This site asks a binder to cover a mixed surface, where exposed aromatic and aliphatic side chains lie among charges of both signs, spread over helices and loops. Burying the nonpolar parts risks stranding the polar ones without partners. The target is a Microbulbifer protein annotated as anaphase-promoting complex (cyclosome) subunit 3, possibly a single domain of it.

Target sequence: MDKDKSYRRAHELQTSGKLSQALQLYSQLTASSNDPRYFIAYGMCLQDLNHWKQSIAVLKRAIDLKPSYCLPDAQLSLAIAYIKTNRKKEAIKLLSLCAARAPEYPSYDTIPNKAKELLKECK

Starting design, a 94-residue helical minibinder: MSKEKREELEKIKEKISEFFRRLGKELAEKALNSGSSKSMFAYLDFQELYDEYKDRFEEAKSADEASKIFKEFLKELGDLNIDFEEVIREVLNN

All structures and binding effects here are computed predictions, and none is measured at the bench. Each variant makes swaps in the parent, the best binder so far.

## Variant 1

E29R, D45R and Q47A together are expected to reduce affinity sharply. On binder helix 2, Asp45 salt-bridges target Arg8 and Arg37, whereas Arg45 sets a positive charge beside Arg8. Ala47 cannot make Gln47's hydrogen bonds to target Asp73 and the Cys70 backbone. On helix 1, Arg29 only grazes target Thr110. The lost polar pairings are the likeliest cause, and the starting design remains the parent.

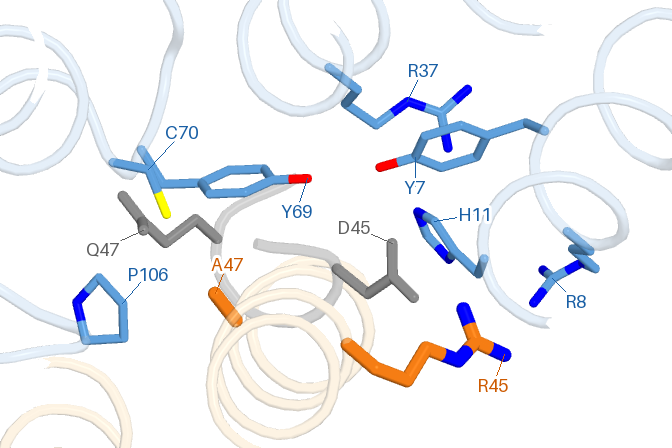
Q47A and D45R, with old side chains gray and new ones orange, near target Arg8, Arg37 and Cys70 in blue. Dashes in these pictures mark polar contacts in a single prediction; only those that persist from model to model count as bonds in the text.

## Variant 2

With E29D and K38E, the variant outperforms the parent in silico. Binder Glu29 sits near the like-charged target Asp109, while the shorter Asp29 hydrogen-bonds to Thr110 instead. On helix 2, Glu38 rests against target Thr15, where Lys38 has no steady partner. Either relieved repulsion or the new contact could explain the gain. Both swaps carry forward.

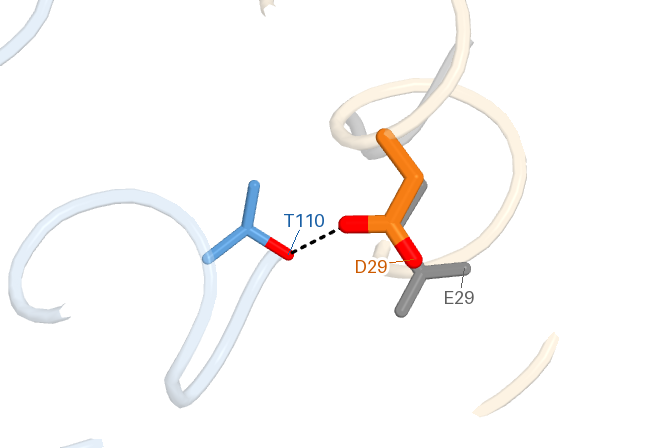
E29D beside target Thr110.

## Variant 3

The combination of E38I, F41L and L44V underperforms badly in silico. Ile38 still meets target Thr15, but Leu41 gives up target Gln14 and Thr15, and Val44 loses target Ile40. Binder Tyr43 also loses its hydrogen bond to target Asp73, and binder Asp45 its bridge to Arg8. Despite some new contacts, the smaller side chains may seat helix 2 less well.

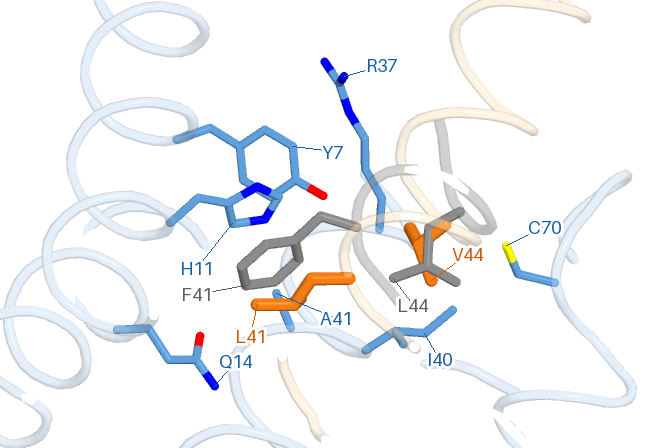
F41L and L44V among target His11, Gln14, Arg37 and Ile40.

## Variant 4

R21M with L32F is expected to reduce affinity. On helix 1, Met21 keeps target Tyr108 and adds Tyr105. Phe32 reaches target Asp73, Leu76 and Ile111 but lacks Leu32's backbone hydrogen bond to target Lys114. A bulky ring beside a carboxylate may be unfavorable, though neither swap is tested alone.

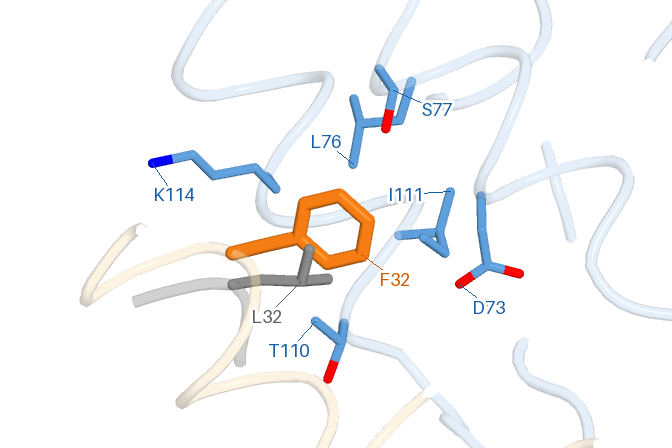
L32F near target Asp73, Leu76, Ile111 and Lys114.

## Variant 5

K25E, S37Q and Y50H bring a large expected reduction in affinity, and the binder has no reliable placement. In the parent, Lys25 pairs with target Asp109, Ser37 brushes target Gln14 and Thr15, and Tyr50 leans on target Pro106. Reversing the charge opposite Asp109 is one plausible cause.

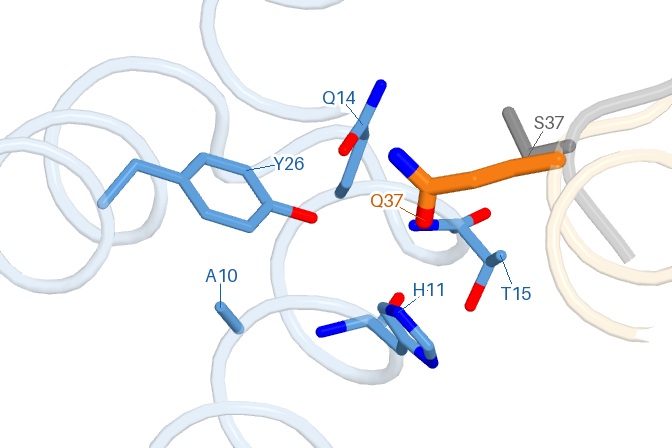
S37Q, laid onto the parent's pose, near target His11, Gln14 and Thr15.

## Variant 6

Carrying A28P and F41Y, this variant greatly underperforms in silico. Its docking is uncertain, so only the old contacts offer clues. Binder Ala28 fits against target Ser107 and Thr110, and proline could distort helix 1 there. Tyr41 adds a hydroxyl to a ring that, in the parent, lies on target His11, Gln14 and Thr15.

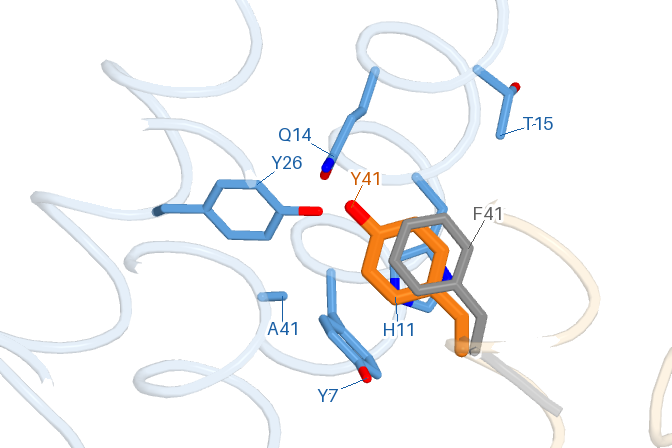
F41Y, overlaid on the parent's pose, with target His11, Gln14 and Thr15.

## Variant 7

A28S plus D45T is expected to reduce affinity steeply. No dependable complex emerges. Neutral threonine cannot replace Asp45's salt bridges to target Arg8 and Arg37, and serine brings a hydroxyl into Ala28's close contact with the target. Either could be costly.

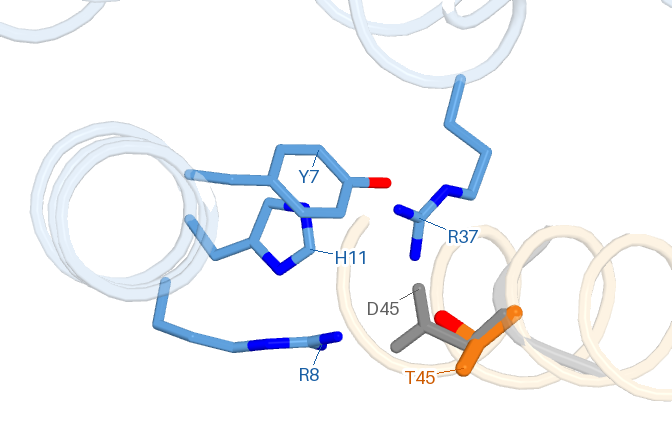
D45T, placed on the parent's pose, near target Arg8 and Arg37.

## Variant 8

K25M, L32F and F41Q underperform by a wide margin in silico, leaving the binding mode unresolved. Met25 removes the charge that pairs with target Asp109, Phe32 adds bulk near target Lys114, and Gln41 replaces the ring on target His11 with a polar amide. Their effects cannot be separated.

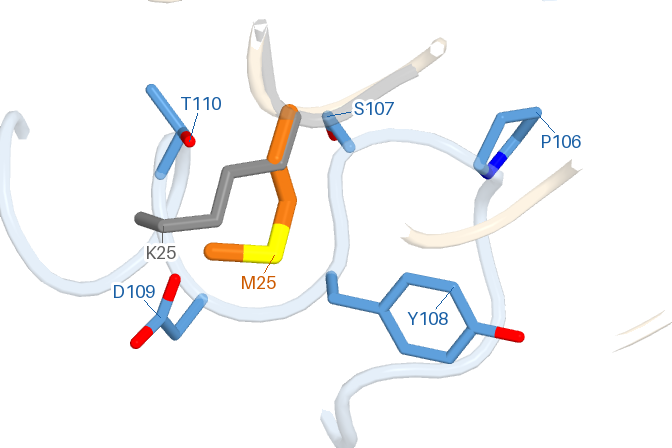
K25M, superposed on the parent's pose, beside target Pro106, Tyr108 and Asp109.

## Variant 9

The helix 2 swaps E38R, F46D and Q47H are expected to reduce affinity greatly. The binder's position becomes uncertain. In the parent, Phe46 covers target Pro106 and Gln47 hydrogen-bonds to target Asp73. Aspartate is a poor partner for a proline ring, and histidine may miss the amide's geometry. Arg38 also reverses the charge beside target Thr15.

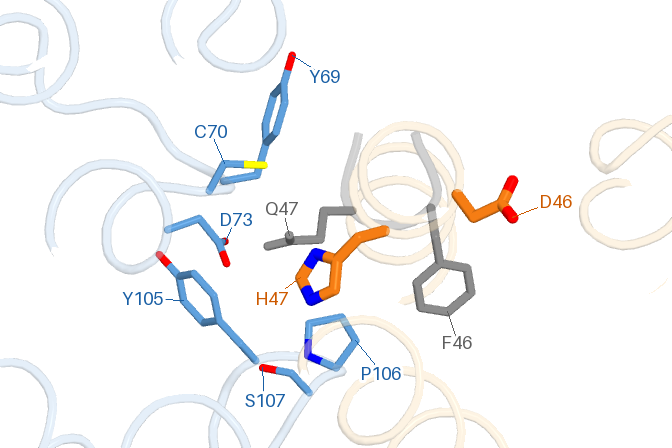
Q47H and F46D, laid onto the parent's pose, near target Cys70, Asp73 and Pro106.

## Variant 10

With K25E, A28M and E38I, the design underperforms heavily in silico. Its contacts cannot be assigned with confidence. Glu25 would face the acidic target Asp109, and methionine may be too long for Ala28's place against target Ser107 and Thr110. Ile38 removes a charge near target Thr15. Variant 2 is still the parent.

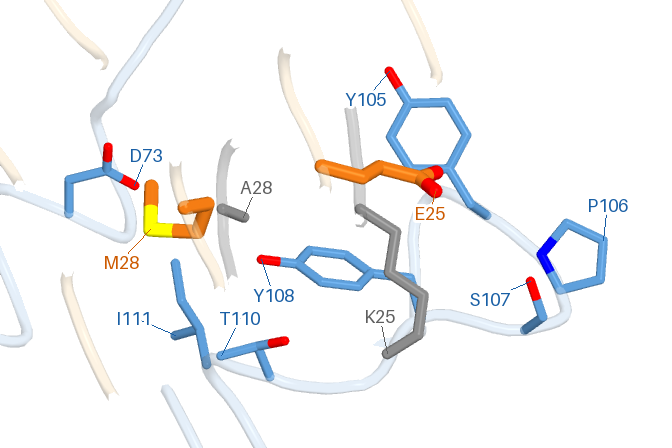
K25E and A28M near target Pro106, Ser107, Tyr108 and Thr110.

## Variant 11

F41M, Y43W and E48K, all on helix 2, are expected to enhance affinity. Trp43 keeps the hydrogen bond to target Asp73 and extends its packing to Pro106, as suits a broad ring with an NH donor. Flexible Met41 stays on target His11 and trades Gln14 and Thr15 for Tyr7.

Lys48 lies along target Arg37 and Tyr69 as Glu48 does, but now shares the arginine's charge. Better packing may outweigh that repulsion, though no single swap can be credited. All three enter the new parent.

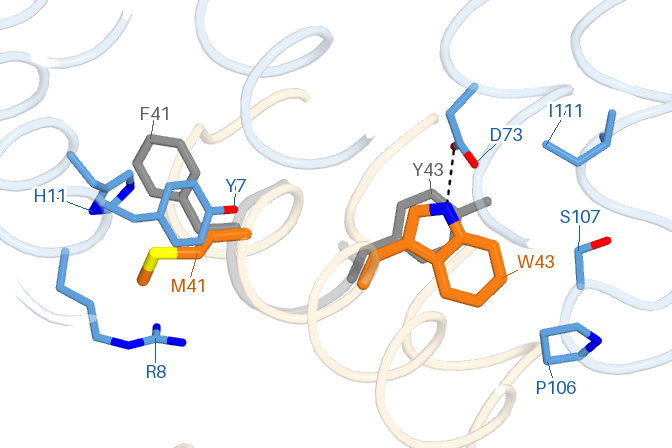
F41M and Y43W with target Tyr7, His11, Asp73 and Pro106.

## Variant 12

K25N with L44F leaves predicted affinity about unchanged. Asn25 forfeits the salt bridge to target Asp109 and the backbone hydrogen bond to Pro106. Phe44 keeps leucine's partners and adds target Met44. A loss and a gain may cancel, or both may be small. The parent stays.

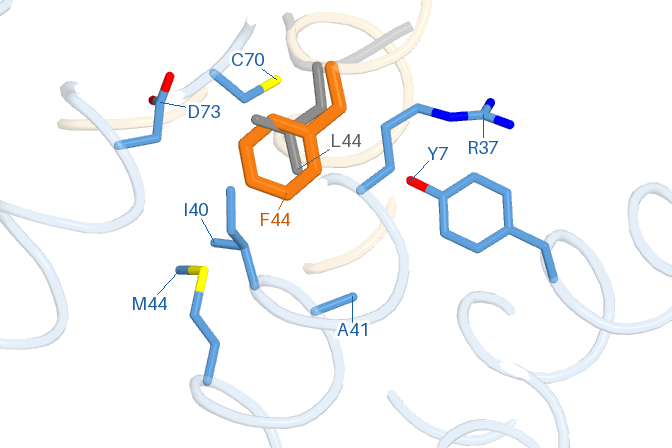
L44F among target Arg37, Ile40, Met44, Cys70 and Asp73.

## Variant 13

The set S17V, L44W and D45Q underperforms in silico. Trp44 covers more of the target and hydrogen-bonds to its Asp73, but binder Trp43 stops packing on that residue. Gln45 offers a hydrogen bond to target Arg37 in place of the salt bridges. Position 17 on helix 1 hardly engages the target either way. Lost charge pairing or crowding may outweigh the added surface.

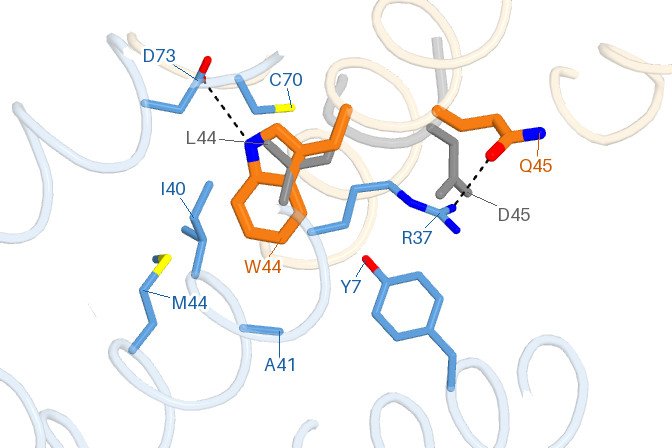
L44W and D45Q near target Arg37, Ile40, Met44 and Asp73.

## Variant 14

L32V and D51Y roughly match the parent in silico and are not kept. The shorter Val32 retains target Thr110 and Lys114 but loses Leu76 and the backbone hydrogen bond. On helix 2, Tyr51 preserves aspartate's contacts with target Ser68 and Tyr69, suggesting that this loop does not require a charged partner.

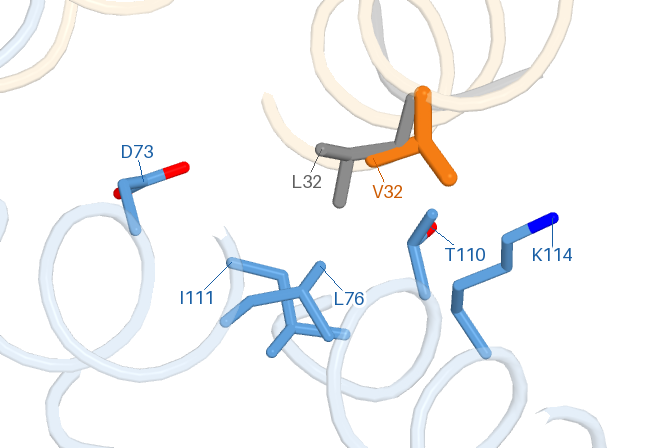
L32V near target Leu76, Thr110 and Lys114.

## Variant 15

G24A, D51Y and L80I make little difference to expected affinity. Tyr51 still lies on target Ser68 and Tyr69, here without the hydrogen bond. Binder positions 24 (helix 1) and 80 (helix 3) make marginal contact at most, which may explain their tolerance. The parent is retained.

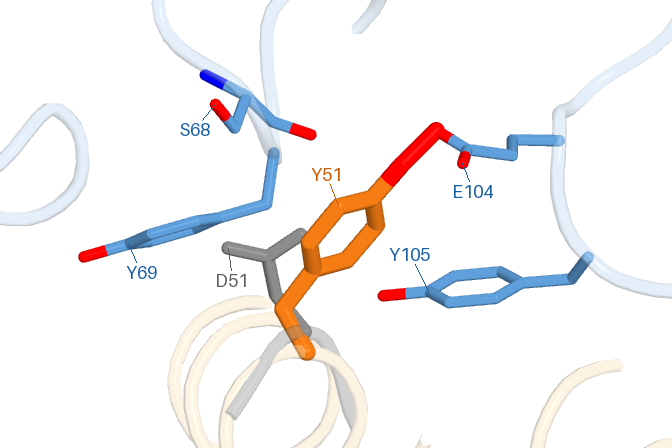
D51Y beside target Ser68 and Tyr69.

## Variant 16

With R21K, D29E and D51N, the variant performs on a par with the parent in silico and is set aside. Lys21 lies on target Tyr105 and Tyr108 as arginine does, and Asn51 keeps the hydrogen bond to target Ser68. Glu29 touches target Thr110 without hydrogen-bonding, so Asp29's bond appears dispensable in this background.

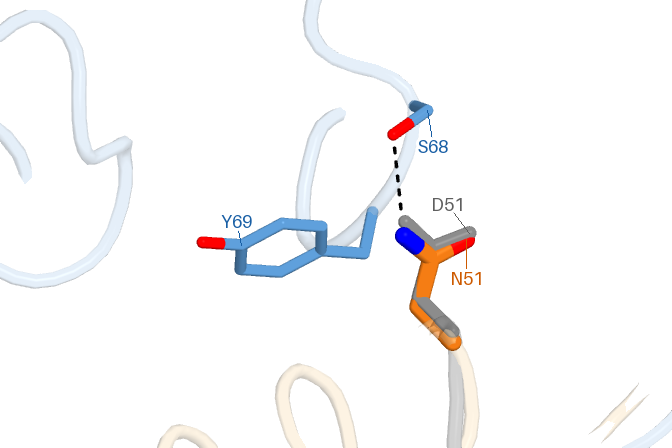
D51N next to target Ser68 and Tyr69.

## Variant 17

R21M and L32I are expected to leave affinity much the same. Met21 holds target Tyr105 but releases Tyr108, while Ile32 exchanges target Leu76 for Ile111. Since R21M is tolerated here, Phe32 becomes the likelier culprit in variant 4, although the parents differ.

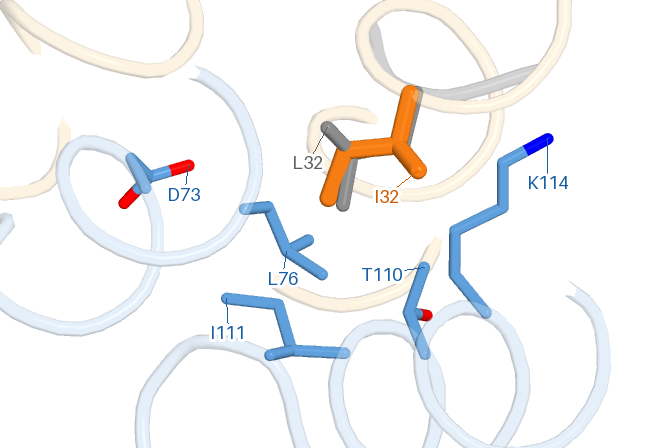
L32I among target Leu76, Thr110, Ile111 and Lys114.

## The resulting design

The best design is variant 11, carrying E29D, K38E, F41M, Y43W and E48K. It far outperforms the starting design in silico, and its interface is predicted with confidence.

Final sequence: MSKEKREELEKIKEKISEFFRRLGKELADKALNSGSSESMMAWLDFQKLYDEYKDRFEEAKSADEASKIFKEFLKELGDLNIDFEEVIREVLNN

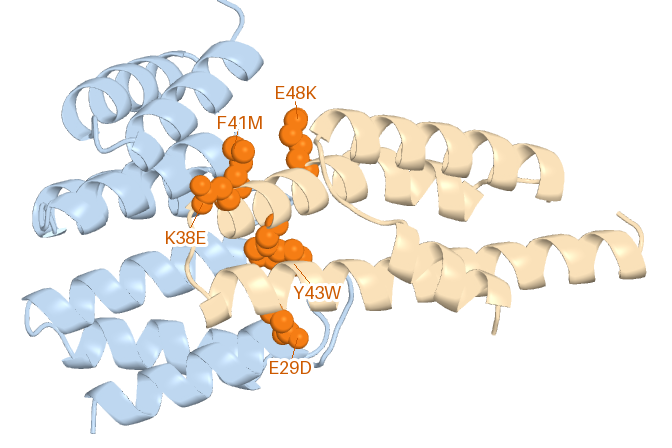
The final complex, with the target pale blue, the binder pale orange and side chains that differ from the start as orange spheres.

## What the target wants

The predictions favor a binder whose helix 2 combines polar anchors with generous packing. Asp45 pairs with target Arg8 and Arg37, and Gln47 and Trp43 donate hydrogen bonds to target Asp73. Leucine or phenylalanine at binder position 44 covers target Ile40 and Cys70, Met41 lies on target Tyr7 and His11, and Phe46 meets target Pro106.

On helix 1, they favor a small alanine at 28 and an aliphatic side chain at 32. Lys25 complements target Asp109, though asparagine is tolerated alongside Phe44. Binder positions 21, 29 and 51 accept some variety.

The predictions argue against replacing Asp45 or Gln47, putting an acid at 25 or 46, enlarging Ala28, placing phenylalanine at 32, or shrinking 41 and 44 together. Because every variant combines swaps, each of these preferences is an inference.